Editing an antibody against a Halanaerobium histidine kinase

The target, from a Halanaerobium two-component system histidine kinase, is: MKNQMINKLKNNIEIVEEKLKNYDPEQSNEIKQKNLNIIASALKTIYSYIEVSMGINDREVENIKIKYRNLDHQYKKLKKKLDNAPDDTKKNYLT

The starting antibody Fv is: VH: DVQLKQSGPGLVQPSQSLSITCTVSGFSLTDYGVHWVRQSPGKGLEWLGVIGDFGFTYYNAAFISRLTISKDNSKSQVFFKMNSLQANDTGIYYCGRSDHFERIDYWGQGTSVTVSS VL: DIQMTQTTSSLSASLGDRVTISCRASQDINQFLNWYQQKPDGTVKLLIYYTSYLESGVPSRFSGSGSGTDYSLTISNLEQEDIATYFCQQDLKLPFTFGGGTKLEIK

Folding the sequences together gives this model.
Amino acid sequence: MKNQMINKLKNNIEIVEEKLKNYDPEQSNEIKQKNLNIIASALKTIYSYIEVSMGINDREVENIKIKYRNLDHQYKKLKKKLDNAPDDTKKNYLT
Amino acid sequence: DVQLKQSGPGLVQPSQSLSITCTVSGFSLTDYGVHWVRQSPGKGLEWLGVIGDFGFTYYNAAFISRLTISKDNSKSQVFFKMNSLQANDTGIYYCGRSDHFERIDYWGQGTSVTVSS
Amino acid sequence: DIQMTQTTSSLSASLGDRVTISCRASQDINQFLNWYQQKPDGTVKLLIYYTSYLESGVPSRFSGSGSGTDYSLTISNLEQEDIATYFCQQDLKLPFTFGGGTKLEIK
């Protein structure tokens, strides 16, 4: 049971890691937002397992939580950058 | 604007219960956890417990036998109840918001609690 | 539990000074270290998280550094509004634990 949960966490973390590596900052804002929404949904799924596992004193679970925090931080940086990015309306105001 | 507003009594008789309500605004309790921390002259800042986005609770082992944290997401309220208060439970009690059990980014104003006969 | 130690309980400095407040953890906390400011009226505010990230709205004269077990908060160009008690706190694991605080006073 604990090993099945740890494997599930590891698998979901690998999915997020791959999607973050494949994130293309040169794509349109619409495509970037779609990809960030997918990453955000996967991160929320991982967090649901982490919240229920906070009482488990295990080194592998601790390492998974540390990886999650690093991935979530990377996501939040990308989302903040996209939220502040100009659109066509903002470009017109800046010319 | 993110706010956490605390209510509850400031004066408590020995062996009685303390109840504090933390009413939040500017965010959803389904997206953030709420921690409880107290400050006392003898022990400084002590973490007491947390209720997470999905409603799981975790307690400091020293308090687990007499502390209950609960919430009502629809009312944006988090409830803190601690039983069997003694003089060394005197202090300031805070609720605080965290994202996914990380840093406490917004704090309530504090509830000053004095336990005397 | 991870113990957090601030050996300096009180610090006095002049306006415009550079002040450094130290914090030590009983074990490696992987930079999961936050700094809080408590004003004399009891209000508490997050300053820095994950060792060195400045919280939104916090003046740039605040900075944090460290790794492993040793961490510090630096205030450059000290201002009157910086009179407060400063707490470090680890959020690597529950229970969250806090340093004893460093009270900063202006000469």

The site is mostly helical, spanning target residues L43 to K76, with G55 and N57 in a loop. Antibody residues are marked heavy-chain or light-chain and numbered sequentially along each chain; unmarked residues are the target's. All structures and binding outcomes here are predictions from modeled interfaces, not measurements. Each step edits the working design, the best so far.

What do heavy-chain H100->R and E102->Y do together in CDR-H3? They are predicted to diminish binding sharply. The histidine lay against Y47 and hydrogen-bonded to Y68, and the glutamate paired with R69. The variant cannot be placed reliably, so neither edit can be singled out, and both are dropped.

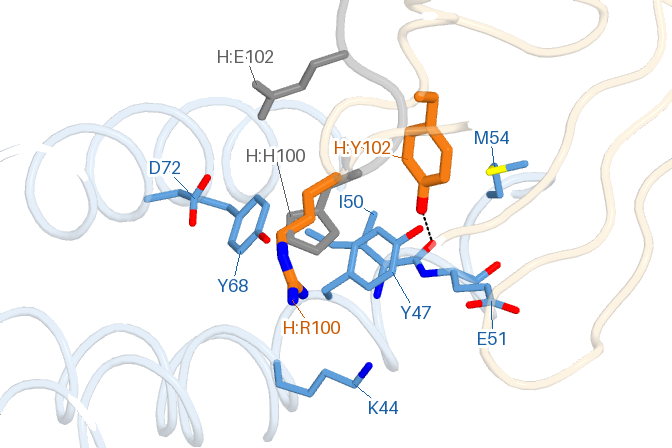
Heavy-chain H100->R and E102->Y near target Y47, Y68 and D72, with old side chains gray, new ones orange and target residues blue. Dashes in these pictures mark polar contacts in a single prediction; the text counts only contacts that most of the models share.

What about heavy-chain E102->Y and R103->E with light-chain N30->S? The predicted effect is positive. The tyrosine rests against Y68 and R69, removing a negative charge near D72, while the new glutamate, replacing an arginine with no steady contact, takes over the salt bridge to R69. The CDR-L1 serine sits closer against I66. Moving the acid plausibly helps, but the three edits share the credit and all enter the working design.

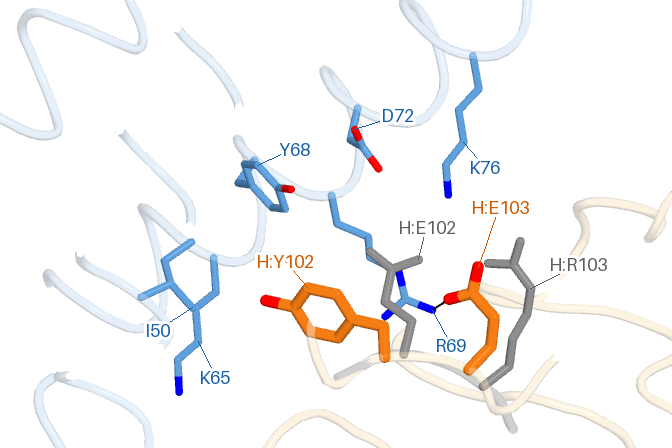
Heavy-chain E102->Y and R103->E near target Y68, R69 and D72.

How do heavy-chain D53->I and light-chain L92->F fare? Predicted binding hardly changes. The CDR-H2 isoleucine removes a like charge near E51 and keeps the Y47 contact and the backbone hydrogen bond to E51. The phenylalanine touches E62, as the leucine did. Neither is kept.

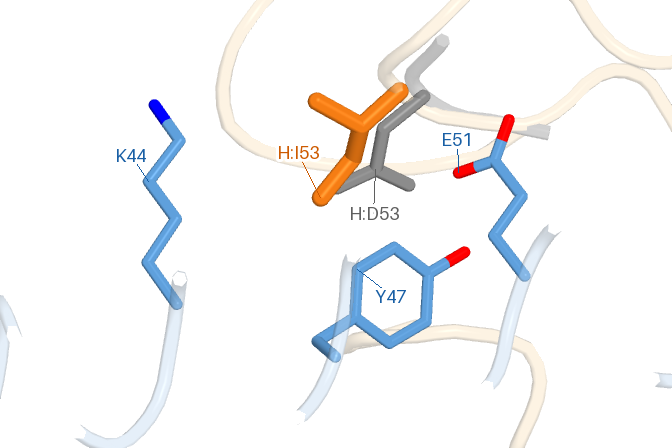
Heavy-chain D53->I near target K44, Y47 and E51.

What follows from heavy-chain F54->L and F101->Y? The variant is far less likely to bind, by the model. The first phenylalanine covered K44, Y47, S48 and E51, and the second met E51 and M54. A lost ring or an added hydroxyl could be responsible, but no dependable structure emerges to tell. Both edits are discarded.

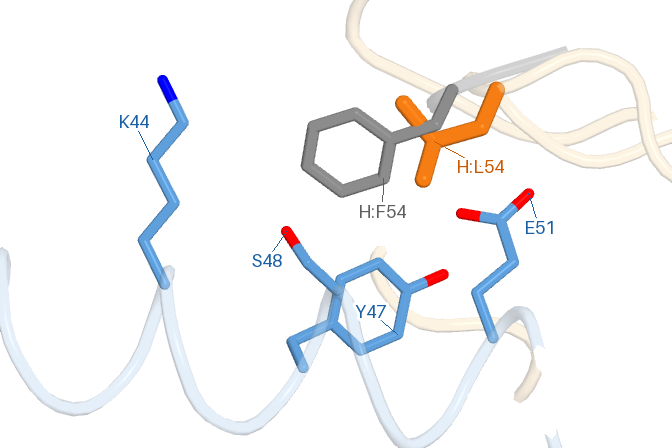
Heavy-chain F54->L near target K44, Y47, S48 and E51.

Suppose heavy-chain Y102->R comes with light-chain Y53->R? A weaker binder is expected. The heavy-chain arginine pairs with D72 but leaves Y68 and brings positive charge near K76, while heavy-chain E103 loses its bridge to R69. The light-chain arginine adds a hydrogen bond to H73. The new bonds apparently do not cover the losses, so both tyrosines stay.

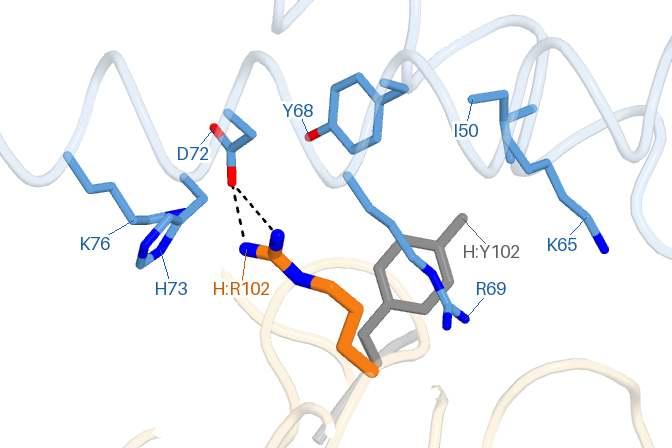
Heavy-chain Y102->R near target Y68, R69, D72 and K76.

What does heavy-chain F54->Y do alone? The predicted effect is neutral. The tyrosine loses K44 but still lies along Y47, S48 and E51, suggesting that either aromatic ring serves here. The working design is unchanged.

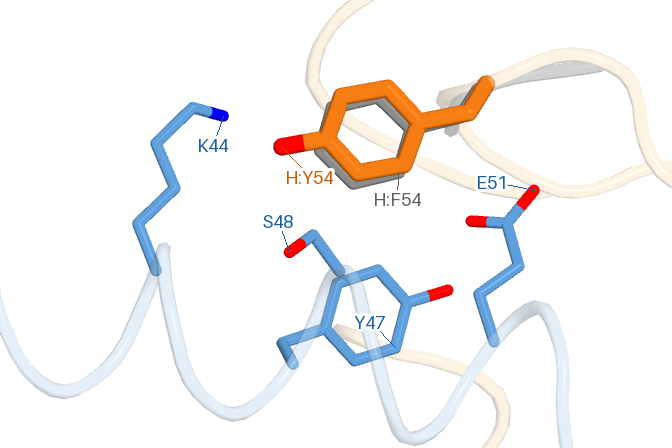
Heavy-chain F54->Y near target K44, Y47, S48 and E51.

And heavy-chain H100->R by itself? It is predicted to diminish binding. Where the histidine touched Y47, the arginine also reaches K44 and Y68, but finds no acidic partner. Light-chain contacts with N57, K65 and I66 disappear, which may explain the cost. The histidine remains.

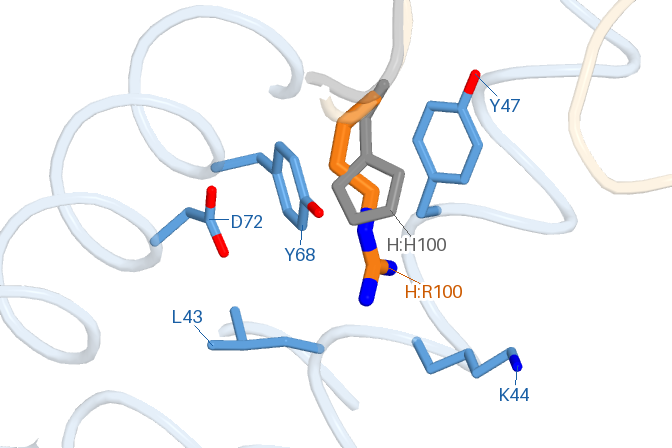
Heavy-chain H100->R near target K44, Y47 and Y68.

How does light-chain F32->M in CDR-L1 compare? The variant is about as likely to bind, by the model. Methionine keeps the ring's contacts with I66 and R69 but gives up K65, while gains and losses elsewhere seem to balance. The edit is not adopted.

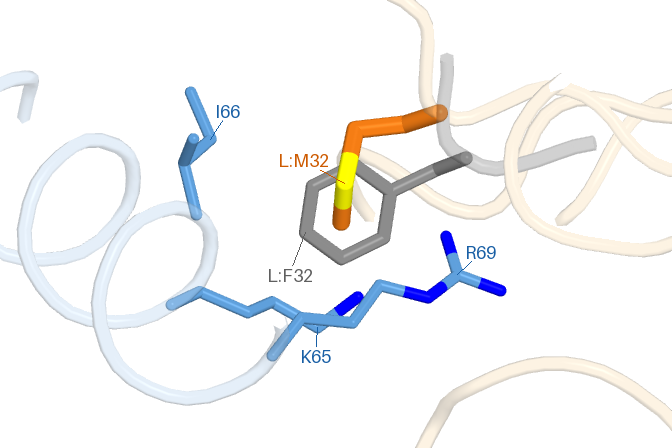
Light-chain F32->M near target K65, I66 and R69.

What happens with heavy-chain S98->R in CDR-H3? This edit is predicted to boost binding, and it joins the working design. The serine had no lasting contact. The arginine lies along Y47, hydrogen-bonds to it and forms a salt bridge with E51, so its length and charge both appear useful. The interface also rearranges: heavy-chain F54 leaves K44 and Y47, heavy-chain H100 now meets D72 and K76, and heavy-chain Y102 settles among I50, M54 and K65.

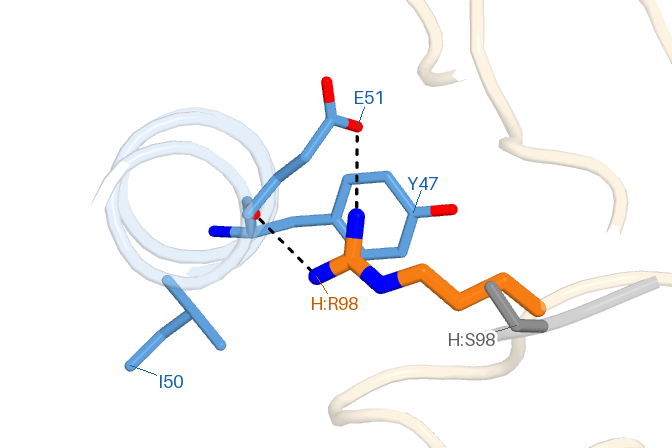
Heavy-chain S98->R near target Y47, I50 and E51, with the old binder overlaid on the new pose.

What comes of heavy-chain D53->Q and Y102->M with light-chain Y53->N? The predicted effect is strongly negative. Methionine still touches I50 and M54 but loses the tyrosine's hydrogen bonds to their backbones and to S53 and K65. Glutamine forfeits hydrogen bonds to S48 and E51, and asparagine trades one with N70 for one with H73. The lost polar network is a likely cause, though no edit is isolated. None is retained.

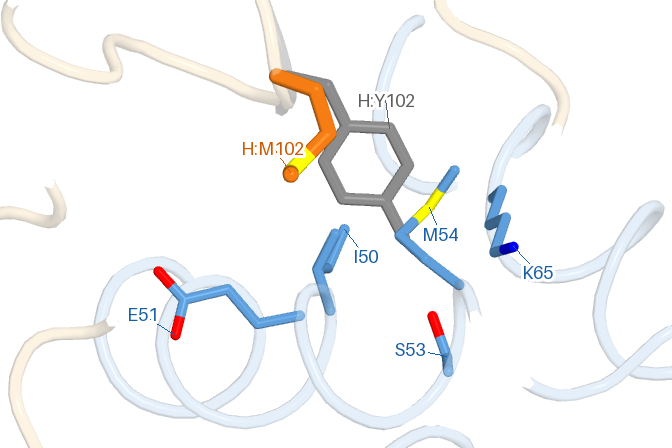
Heavy-chain Y102->M near target I50, S53, M54 and K65.

What is the effect of heavy-chain D99->E? A much weaker binder is expected. The aspartate only grazed Y47 and K76, whereas the glutamate forms a salt bridge with K76. However, heavy-chain H100 loses its close fit with D72, and heavy-chain Y102 loses contacts with S53 and K65. The longer side chain may pull CDR-H3 out of position, and the aspartate stays.

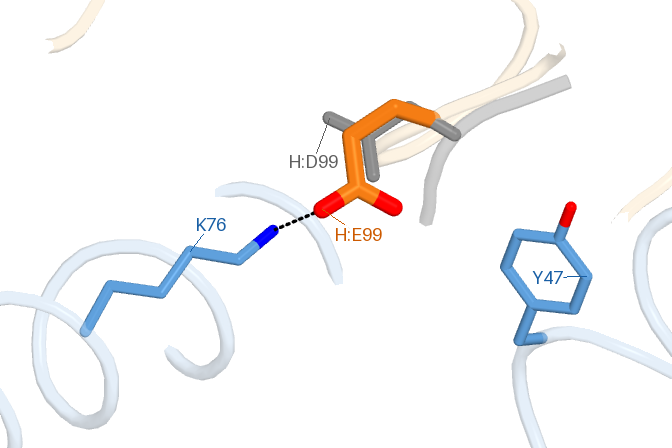
Heavy-chain D99->E near target Y47 and K76.

How about heavy-chain F56->Y with H100->R? The variant is more likely to bind, by the model, and becomes the working design. The CDR-H2 tyrosine rests on V52, where the phenylalanine just brushed E51. The arginine turns the histidine's hydrogen bond with D72 into a salt bridge and keeps the Y68 and K76 contacts. It may suit now because the rearranged loop offers an acidic partner it lacked earlier, although the tyrosine could also contribute.

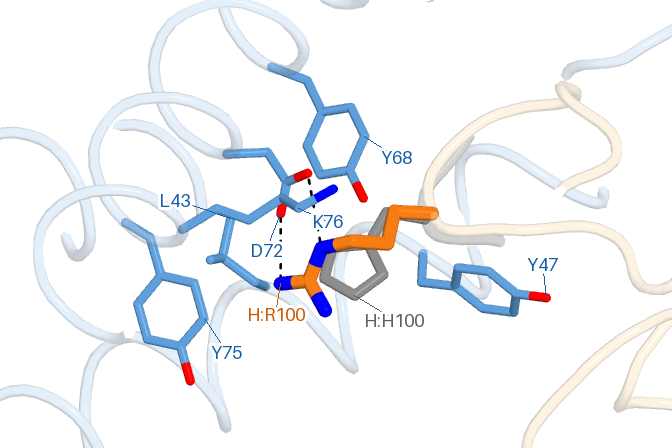
Heavy-chain H100->R near target Y68, D72 and K76.

What do heavy-chain G52->K and R100->F bring? They are predicted to diminish binding greatly. Lysine adds bulk where glycine sat near E51, and phenylalanine cannot form a salt bridge with D72. Either might be costly, but the modeled complex is too uncertain to say. Both are rejected.

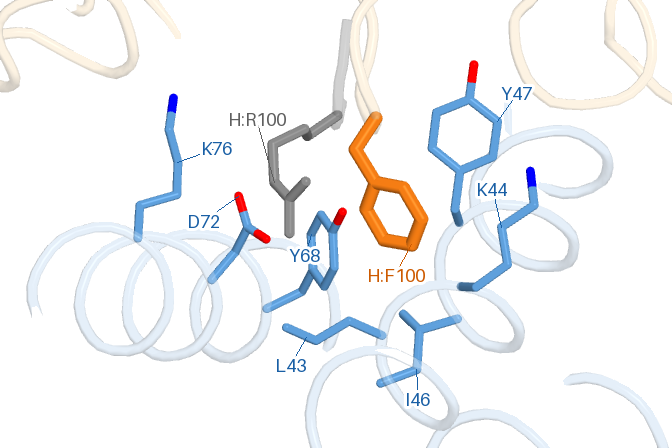
Heavy-chain R100->F near target Y68, D72 and K76, with the variant overlaid on the earlier pose.

What if heavy-chain Y56->S accompanies light-chain Y53->K? The variant is expected to be a far weaker binder. One tyrosine touched V52, and the other lay against H73 and hydrogen-bonded to N70. Losing these rings may matter, but no trustworthy arrangement shows how. The working design stands.

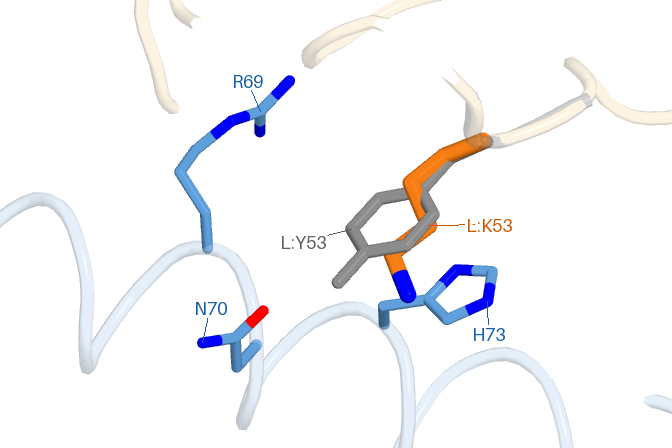
Light-chain Y53->K near target R69, N70 and H73, with the variant overlaid on the earlier pose.

How do heavy-chain V50->S and R98->T fare with light-chain L94->I? The predicted effect is negative. Serine loses the valine's contact with M54, and threonine loses the arginine's hold on Y47 and E51. Isoleucine meets M54 and G55 as leucine did, so the heavy-chain edits are the likelier cause. All three are set aside.

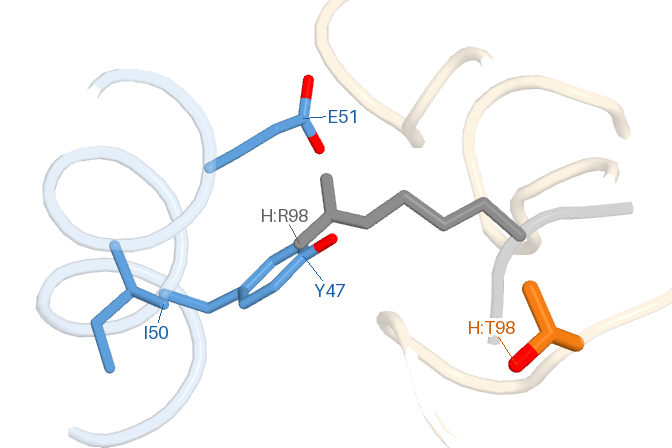
Heavy-chain R98->T near target Y47, I50 and E51.

The best design carries heavy-chain F56->Y, S98->R, H100->R, E102->Y and R103->E with light-chain N30->S, and is predicted to bind far better than the start: VH: DVQLKQSGPGLVQPSQSLSITCTVSGFSLTDYGVHWVRQSPGKGLEWLGVIGDFGYTYYNAAFISRLTISKDNSKSQVFFKMNSLQANDTGIYYCGRRDRFYEIDYWGQGTSVTVSS VL: DIQMTQTTSSLSASLGDRVTISCRASQDISQFLNWYQQKPDGTVKLLIYYTSYLESGVPSRFSGSGSGTDYSLTISNLEQEDIATYFCQQDLKLPFTFGGGTKLEIK

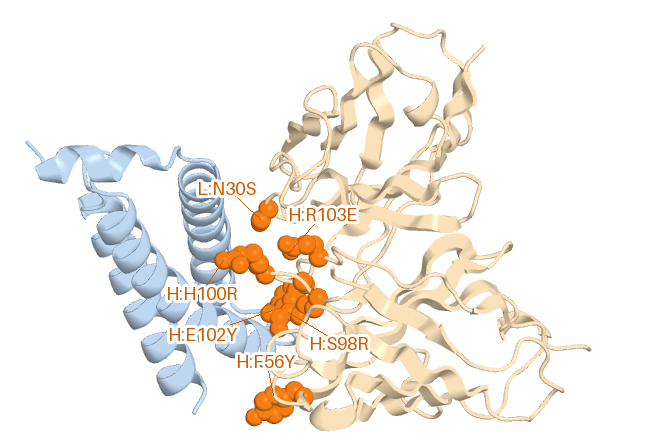
The whole final complex, target pale blue and binder pale orange, with side chains that differ from the start as orange spheres.

The predictions favor a CDR-H3 that matches the target's alternating charges. Arginine at heavy-chain 98, engaging Y47 and E51, has the clearest individual support. Glutamate at heavy-chain 103 pairs with R69, and arginine at heavy-chain 100 appears useful only when it can reach D72. Tyrosine at heavy-chain 102 supplies both a ring and hydrogen bonds around I50, S53, M54 and K65.

Around this core, the modeled interface favors aromatic side chains at heavy-chain 54, 56 and 101 and light-chain 53, and nonpolar contact with M54 from heavy-chain 50 and light-chain 94, although much of that evidence comes from combined edits. The predictions argue against lengthening heavy-chain D99, probably against bulk at heavy-chain G52, and against gaining a salt bridge at the expense of neighboring contacts.